The target was the YcgL domain-containing protein CMD83_09455, from Gammaproteobacteria.

Target sequence: MSPIVCNVFKGNRKADTYLYVDKREGIARVPPELLGLMGELELALTFVLTPDRTLAREDPAVVVANIETTGYHLQLPPVDEQGQPDR

Starting antibody Fv, with VH and VL each numbered sequentially: VH: EVQLVQSGAEVKKPGSSVKVSCKASGGTISDNPMSWVRQAPGQGLEWMGGIAPKFGYTNYAQKFQGRVTITADESTSTAYMELSSLRSEDTAVYYCARLVERIGPGGNSIVSWGQGTLVTVSS VL: NFMLTQPHSVSESPGKTVTISCTRSSGSIRDDYLYWYQQRPGSAPTTVIYRYSYRPSGVPDRFSGSIDSSSNSASLTISGLKTEDEADYYCQSYDDSNEAWVFGGGTKLTVL

The predicted pose of the binder on its target:
């Protein structure tokens, strides 16, 4: 019900990979292994997230659920049917 | 160290439109929001809106809603701001600006500003 | 949905200290990071303080930033004023609910 002020980070070690968190909580619940894989984090976007907020490639309801339950949502690069980056 | 290079100065008549470009060199605009800020002569800085193309995101200041359109071409690393129905009070320097904010110990914020584009609206 | 209020102008002599205030009208000054920009005539703004109190590389340590929660304000303090510090200064923060940058009205610093 309540909107989330969402920070979206990118890492310098993973192209087209984005980490969505609640701005207030930050990366506190992100596994250290995932942070290590992403490398140095850079803020890509801050916006108000609701379950019906239109996003280019992500289902906003899934993003909200992941942030609330796990503390983050990970957006992976687009892939073709063979698992190769595409789109 | 992304550099932002804007299109040249323009002189426009009232009622027309202007489209200002902002090309990012040494990097890309797709992963970071690009904002547009204007400054009328002798006046303060005024945020107009922003875009983050990777996320399908645009947002505009209420004052400009309906007159401003911000777009981007990721293939050329160029953002655009178009302002329609120009009036004399739209005479200003228009800036693109990009905030790069890093988190963690020793994190640093870098704000890159374009050189500015003077748009003069006169009859 | 807030405003940032700055004095219109301040002036001070070389070698002295000046403080420029930036007061937030609603919500807490601590809710959103606050930045300070310097703008010399004819030039684009440059960042002199980020995240309330940090200096970017190349900004002299005589520039400092602070906040005061009781007055809901931020301050830019410039000690050892030099004539080259004569410029306009803007504070800026974010309005999370409107997803918008918010600038203060700007302060003209005159060094006489």
């Amino acid at each position: 019900m309540s909107p989330i002020v969402c920070n979206v980070f990118k890492g310098n070690r993973k192209a087209d990979t984005y980490l969505y968190v609640d701005k207030r909580e930050g990366i506190a619940r992100v596994p250290p292994e995932l942070l290590g894989l992403m490398g140095e984090l850079e803020l890509a976007l801050t916006f108000v997230l609701t379950p019906d907020r239109t996003l280019a490639r992500e289902d906003p309801a899934v993003v909200v659920a992941n942030i609330e339950t796990t503390g983050y949502h990970l957006q992976l690069p687009p892939v073709d049917e063979q698992g190769q980056p595409d789109r | 160290e992304v550099q932002l290079v804007q299109s040249g100065a323009e002189v426009k008549k009232p009622g027309s439109s202007v489209k200002v470009s902002c090309k990012a060199s040494g990097g890309t605009i797709s992963d970071n929001p690009m904002s547009w800020v204007r400054q009328a002569p002798g006046q303060g800085l005024e945020w107009m809106g922003g875009i983050a193309p990777k996320f399908g995101y645009t947002n505009y200041a209420q004052k400009f809603q309906g007159r401003v359109t911000i777009t981007a071409d990721e293939s050329t690393s160029t953002a655009y701001m178009e302002l329609s129905s120009l009036r004399s009070e739209d005479t200003a320097v228009y800036y693109c600006a990009r905030l790069v904010e890093r988190i963690g110990p020793g994190g640093n914020s870098i704000v890159s500003w374009g050189q500015g584009t003077l748009v003069t609206v006169s009859s | 949905n807030f405003m940032l209020t700055q004095p219109h102008s301040v002036s001070e002599s070389p070698g002295k200290t000046v403080t420029i205030s930036c007061t937030r009208s609603s919500g807490s000054i601590r809710d959103d990071y606050l930045y300070w920009y310097q703008q010399r005539p004819g030039s684009a703004p440059t960042t002199v303080i980020y995240r309330y109190s940090y200096r970017p590389s190349g900004v002299p340590d005589r520039f400092s930033g602070s906040i005061d929660s009781s007055s809901n304000s931020a301050s830019l303090t410039i000690s050892g004023l030099k004539t080259e510090d004569e410029a306009d200064y803007y504070c800026q923060s974010y309005d999370d609910s409107n997803e918008a940058w918010v600038f203060g009205g700007g302060t003209k610093l005159t060094v006489l």

All structures and binding effects described here were predicted by computation, and none was measured.

## Variant 1: VH N32D, Y57F and I103V

The binder bearing VH N32D, Y57F and I103V was predicted to underperform the starting design, which remained the template. VH N32 had hydrogen bonded to target E42 and the backbone of target L43. Aspartate traded those bonds for a salt bridge with target K10 and brought its negative charge close to E42.

VH F57 kept the packing on target L45 and F47 and added R53, while VH V103 preserved the isoleucine's contacts. Lost bonds and repulsion at VH 32 were thus a plausible cause, though that mutation was not tested alone.

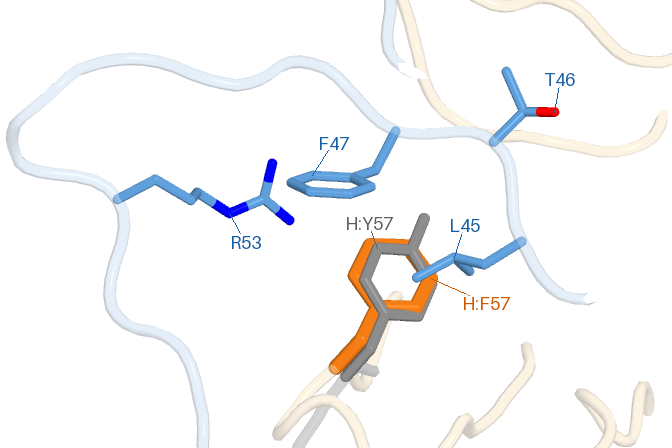
VH Y57F beside target L45, T46, F47 and R53, with the old side chain in gray, the new one in orange and target residues in blue. Only one of the repeated predictions is pictured each time, with dashes for its possible hydrogen bonds; the text goes by what most predictions agree on, which may be fewer bonds.

## Variant 2: VH D31Y and I103M, VL E99M

The modelled interaction between the target and the variant with VH D31Y, VH I103M and VL E99M suffered badly. No reliable bound structure emerged, leaving only the old contacts as clues. VH D31 had formed a salt bridge with target K10 and a hydrogen bond to Y18, and VL E99 had paired with target R53. Removing both carboxylates may have cost the binder two anchors, although the methionine at VH 103 could also have contributed.

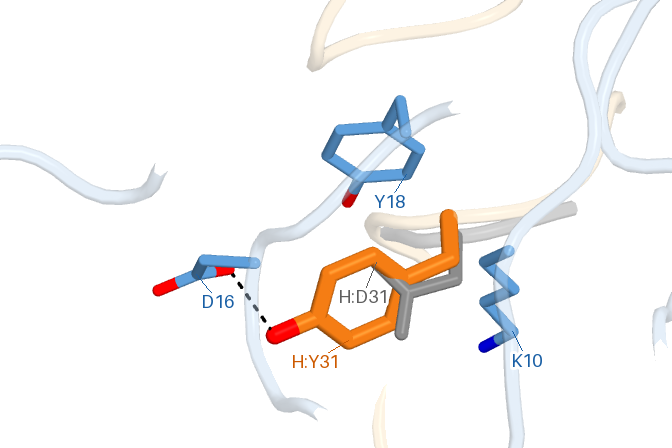
VH D31Y with target K10, D16 and Y18.

## Variant 3: VH K54I

Introducing VH K54I was predicted to leave binding intact, and the template did not change. The lysine's salt bridge with target D16 gave way to isoleucine packing against target Y18. Hydrophobic contact with the aromatic ring apparently made up for the lost charge pair.

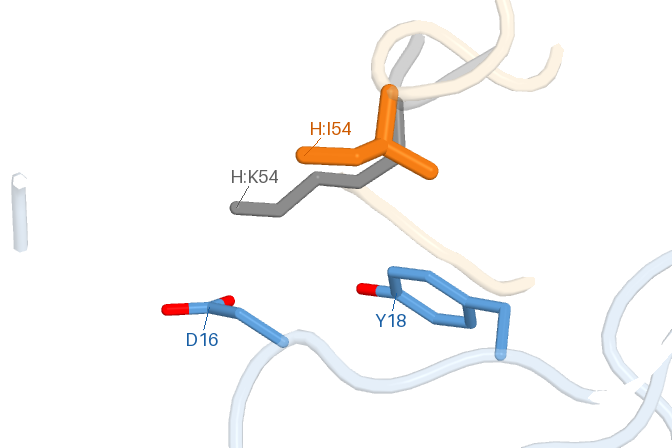
VH K54I with target D16 and Y18.

## Variant 4: VH Y57E, V100Y and I103F

The binder bearing VH Y57E, V100Y and I103F fell short of the template in the predictions. VH E57 gained a salt bridge with target R53 but lost the tyrosine's contact with F47. VH Y100 still lay against target E42, and VH F103 kept its contact with target F9 and its backbone bond to L41 but no longer packed against that leucine.

Elsewhere, VH R102 switched its salt bridge from target E42 to E40, and VH F55 lost a backbone hydrogen bond with target A56. The new charge pair seemingly could not offset these disturbances.

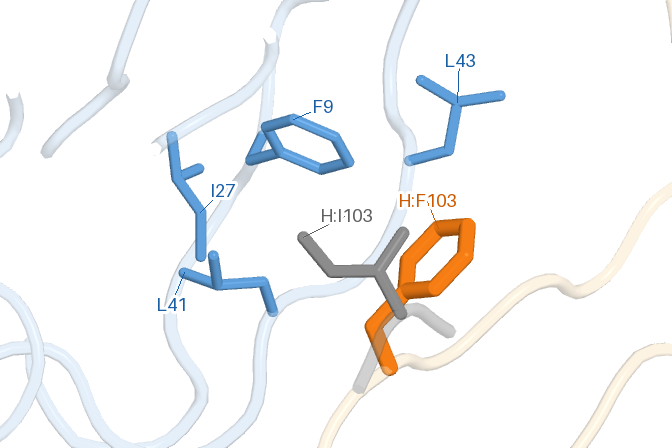
VH I103F with target F9, I27, L41 and L43.

## Variant 5: VH E101Y, VL D32F and E99K

Introducing VH E101Y with VL D32F and E99K sharply lowered predicted binding, and the binder could not be placed with confidence. In the template, VH E101 had lain against target L43, VL D32 had paired with target K23, and VL E99 with target R53. A lysine at VL 99 would have faced that arginine with a like charge, making it a reasonable suspect among the three.

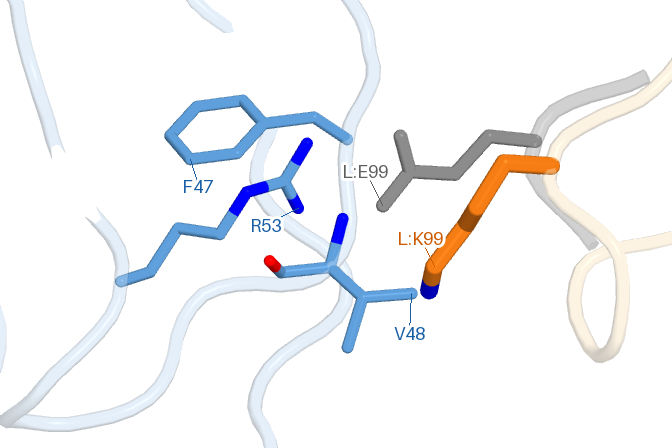
VL E99K, laid onto the template's pose, with target F47, V48 and R53.

## Variant 6: VH I103L

The computed interaction between the target and the VH I103L variant was essentially unaffected, so the template stayed. Like isoleucine, leucine nestled against target F9 and L41 and kept the backbone hydrogen bond with L41. This hydrophobic patch seemed indifferent to where the side chain branched.

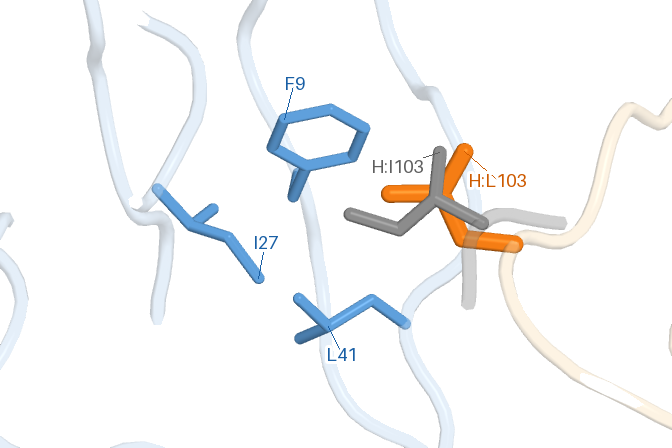
VH I103L with target F9, I27 and L41.

## Variant 7: VH A52W

The binder bearing VH A52W was predicted to underperform the template by a wide margin. Alanine had only grazed target L45, and the tryptophan variant gave no trustworthy complex. Sparse contact need not mean spare room: the large indole probably could not fit near the patch where VH F55 met the target.

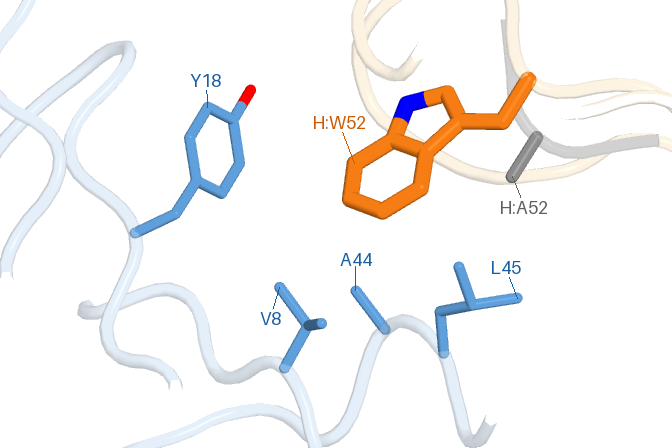
VH A52W with target V8, Y18, A44 and L45.

## Variant 8: VH V100N

The predicted interaction with the VH V100N variant was about the same as with the template, which was retained. Valine had rested against target E42, whereas asparagine hardly reached it. VH R102 also lost its packing and salt bridge with E42, and VH K54 came near the like charge of target R57. That these shifts were tolerated suggested that the lost contacts with E42 contributed little.

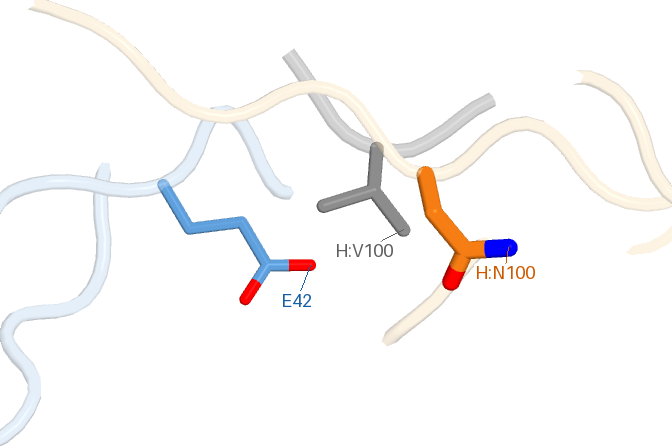
VH V100N with target E42.

## Variant 9: VL E99L

Introducing VL E99L lowered predicted binding. The glutamate had packed against target F47 and V48, hydrogen bonded to the V48 backbone and formed a salt bridge with R53. Leucine, unable to make either polar interaction, settled on target L45 instead.

VL D96 also lost its salt bridge with target K23, and new contacts from VH A52, VH Y57 and VL D31 did not compensate. This single mutation pointed to a real preference for the carboxylate at VL 99.

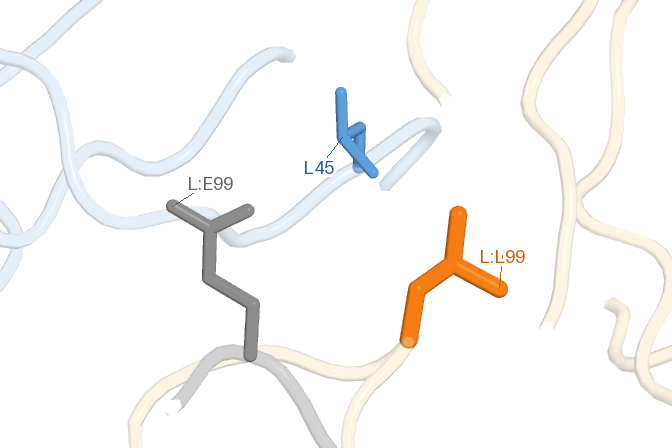
VL E99L with target L45, the old binder laid onto the new pose.

## Variant 10: VL D32N

The binder bearing VL D32N outperformed the template in the predictions and became the new template. The aspartate had formed a salt bridge with target K23, which asparagine only brushed. Meanwhile, the backbone of VL D31 gained a hydrogen bond to K23, and VH P33 eased away from target A44.

Since VL D96 already paired with that lysine, removing a charge from a cluster of aspartates may have relieved repulsion at little cost. The contacts alone did not fully explain the gain.

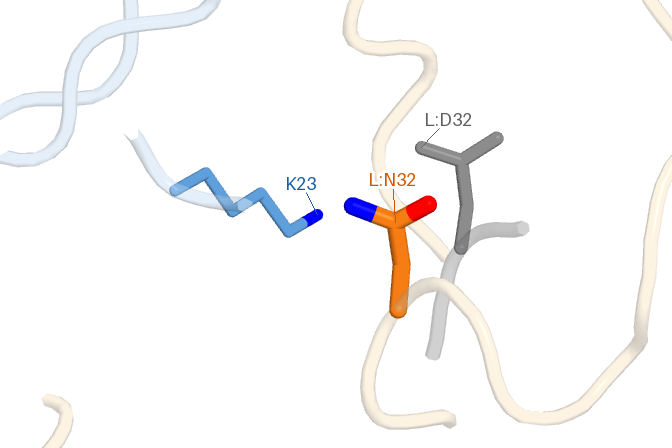
VL D32N with target K23.

## Variant 11: VH I103V

The modelled interaction between the target and the VH I103V variant was unaffected, and the template was kept. In this template, isoleucine touched target F9 and L43. Valine touched F9 and L41, with the backbone bond to L41 preserved, so a shorter aliphatic side chain appeared to be enough.

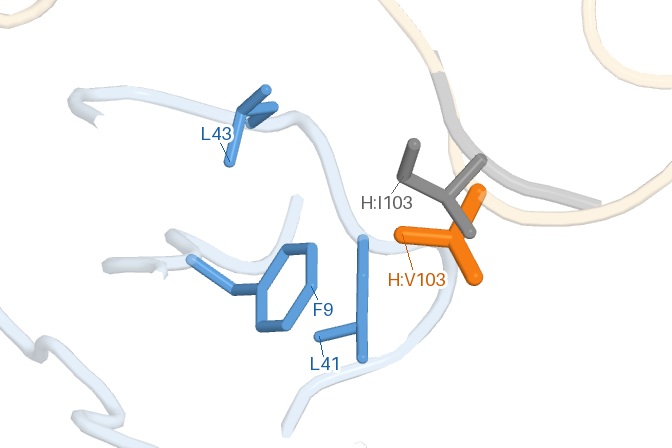
VH I103V with target F9, L41 and L43.

## Variant 12: VH G56W

Introducing VH G56W was predicted to leave binding much as it was, and the mutation was not carried forward. Glycine had scarcely met target A56, while tryptophan packed against it. Unlike VH 52, this position seemed to have room for a large ring, but the added contact brought no clear benefit.

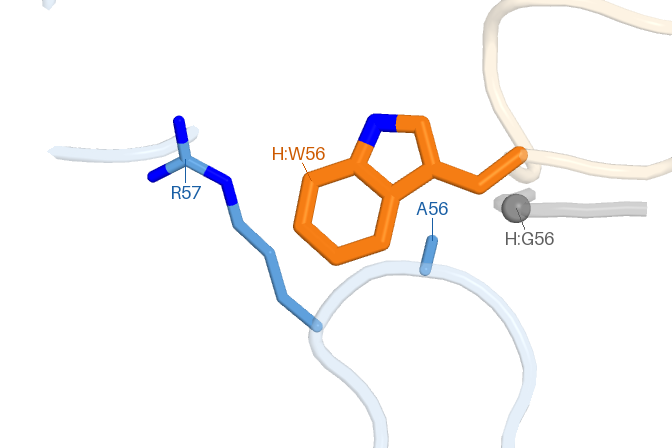
VH G56W with target A56 and R57.

## Variant 13: VH P33F and V100H, VL E99W

The binder bearing VH P33F, VH V100H and VL E99W was predicted to fall far below the template, and its position on the target was uncertain. Tryptophan could not have reproduced the polar bonds of VL E99 with target V48 and R53. Phenylalanine may also have crowded target A44 and L45, which VH P33 had lightly touched. Neither effect could be separated from that of VH V100H, next to target E42.

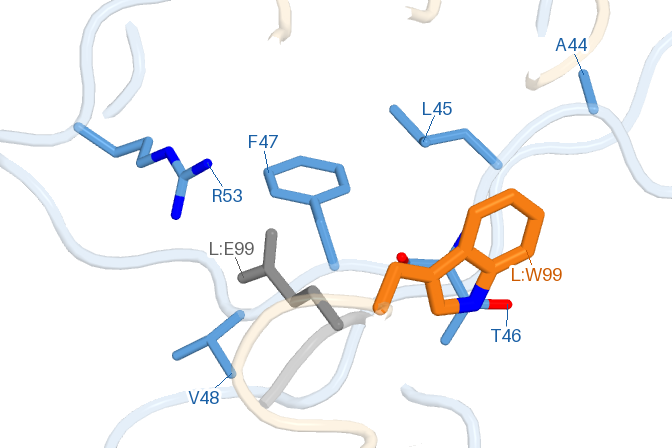
VL E99W with target A44, L45, T46, F47, V48 and R53.

## Variant 14: VH G56Y, VL N32Y and Y94A

The computed interaction with the variant carrying VH G56Y, VL N32Y and VL Y94A suffered heavily, with no dependable structure to inspect. VL Y94 had packed against target T46 and hydrogen bonded to its backbone, a reach that alanine lacked. Tyrosine at VL 32 may also have crowded target K23. Because VH 56 had tolerated tryptophan, the VL mutations were the likelier causes.

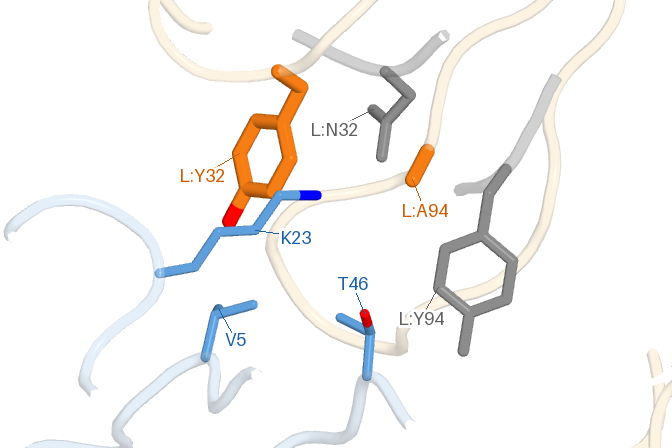
VL Y94A and N32Y with target V5, K23 and T46.

## Variant 15: VH A52V, K54I and I103V

Introducing VH A52V, K54I and I103V raised predicted binding, and all three entered the template. VH V52 lightly touched target A44 as well as L45. VH I54 gave up the salt bridge with target D16 but stayed against Y18, and VH V103 packed against target F9 and L41 rather than F9 and L43. In addition, VH N32 gained a hydrogen bond to target K10, and VH P33 regained its packing on target A44.

K54I and I103V had each been neutral alone, the former in an earlier template. A snugger fit from A52V was therefore a tempting explanation, but the gain could also have required the combination.

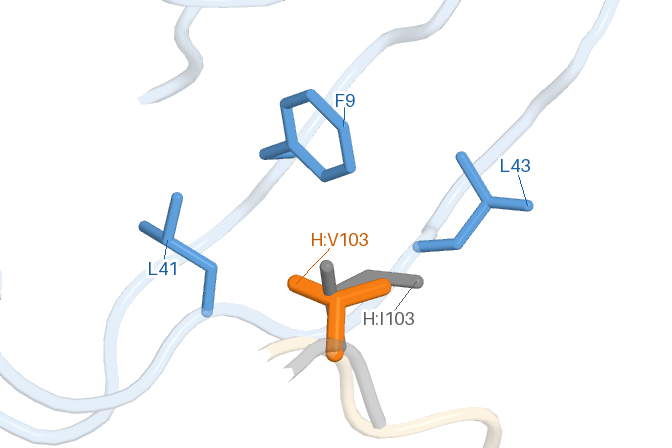
VH I103V with target F9, L41 and L43.

## Variant 16: VH E101V

The binder bearing VH E101V was predicted to perform like the template, which stayed in place. Both glutamate and valine packed against target L43 and shared a backbone hydrogen bond with it. This position appeared to hold the target strand through its main chain and nonpolar contact, with no need for a charge.

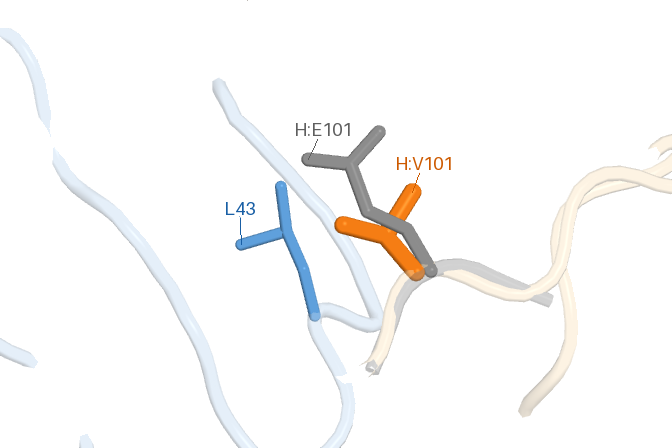
VH E101V with target L43.

## Variant 17: VL Y94S

The predicted interaction between the target and the VL Y94S variant suffered. Tyrosine had both leaned on target T46 and hydrogen bonded to its backbone, whereas serine made no lasting contact. A hydroxyl was apparently of little use without the ring to carry it to the target and supply packing.

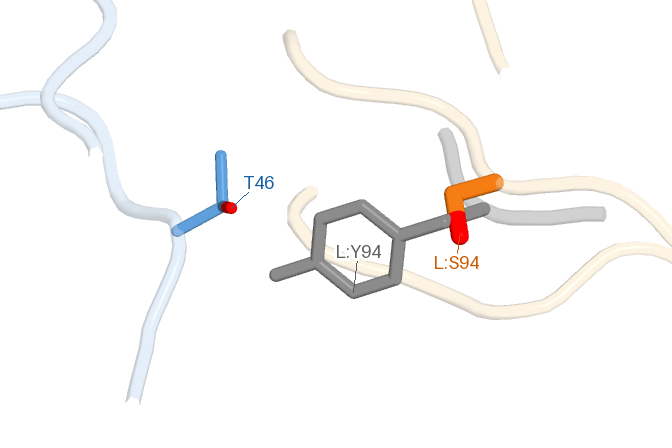
VL Y94S with target T46.

## The best design and what the target favored

The best design was variant 15, which combined VL D32N with VH A52V, K54I and I103V. It was predicted to bind far better than the starting design, and its interface was modelled with confidence.

Final sequence: VH: EVQLVQSGAEVKKPGSSVKVSCKASGGTISDNPMSWVRQAPGQGLEWMGGIVPIFGYTNYAQKFQGRVTITADESTSTAYMELSSLRSEDTAVYYCARLVERVGPGGNSIVSWGQGTLVTVSS VL: NFMLTQPHSVSESPGKTVTISCTRSSGSIRDNYLYWYQQRPGSAPTTVIYRYSYRPSGVPDRFSGSIDSSSNSASLTISGLKTEDEADYYCQSYDDSNEAWVFGGGTKLTVL

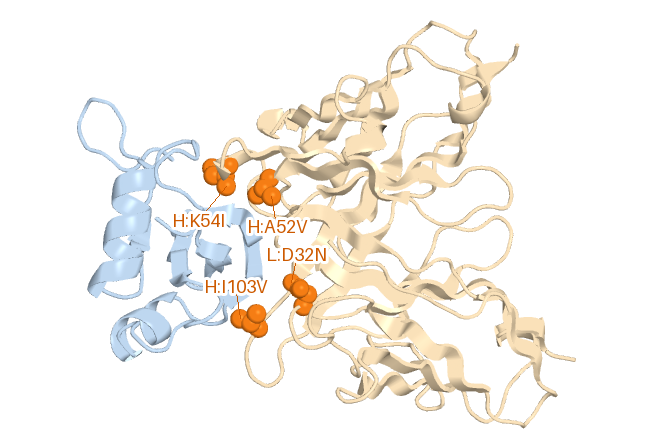
The whole final complex, with the target in pale blue, the binder in pale orange and side chains that differ from the start as orange spheres.

The predictions favored a binder that gripped the target's strands through backbone hydrogen bonds and well-sized hydrophobic side chains. VH 101 and 103 bonded to the main chain of target L43 and L41, with glutamate or valine serving at 101 and isoleucine, leucine or valine at 103. VH F55, never mutated, covered target V8, Y18, A44 and L45, flanked by VH I54 on Y18 and VH Y57 on L45.

The clearest side-chain preferences were for glutamate at VL 99, reaching target R53 and the V48 backbone, and tyrosine at VL 94, reaching target T46. Aspartates at VH 31 and VL 96 paired with target K10 and K23, though neither was tested alone, while neutral asparagine did better than aspartate at VL 32. The predictions argued for keeping VH 52 small, as alanine or valine, and against placing a bulky ring there, shortening VL Y94 or removing the carboxylate of VL E99.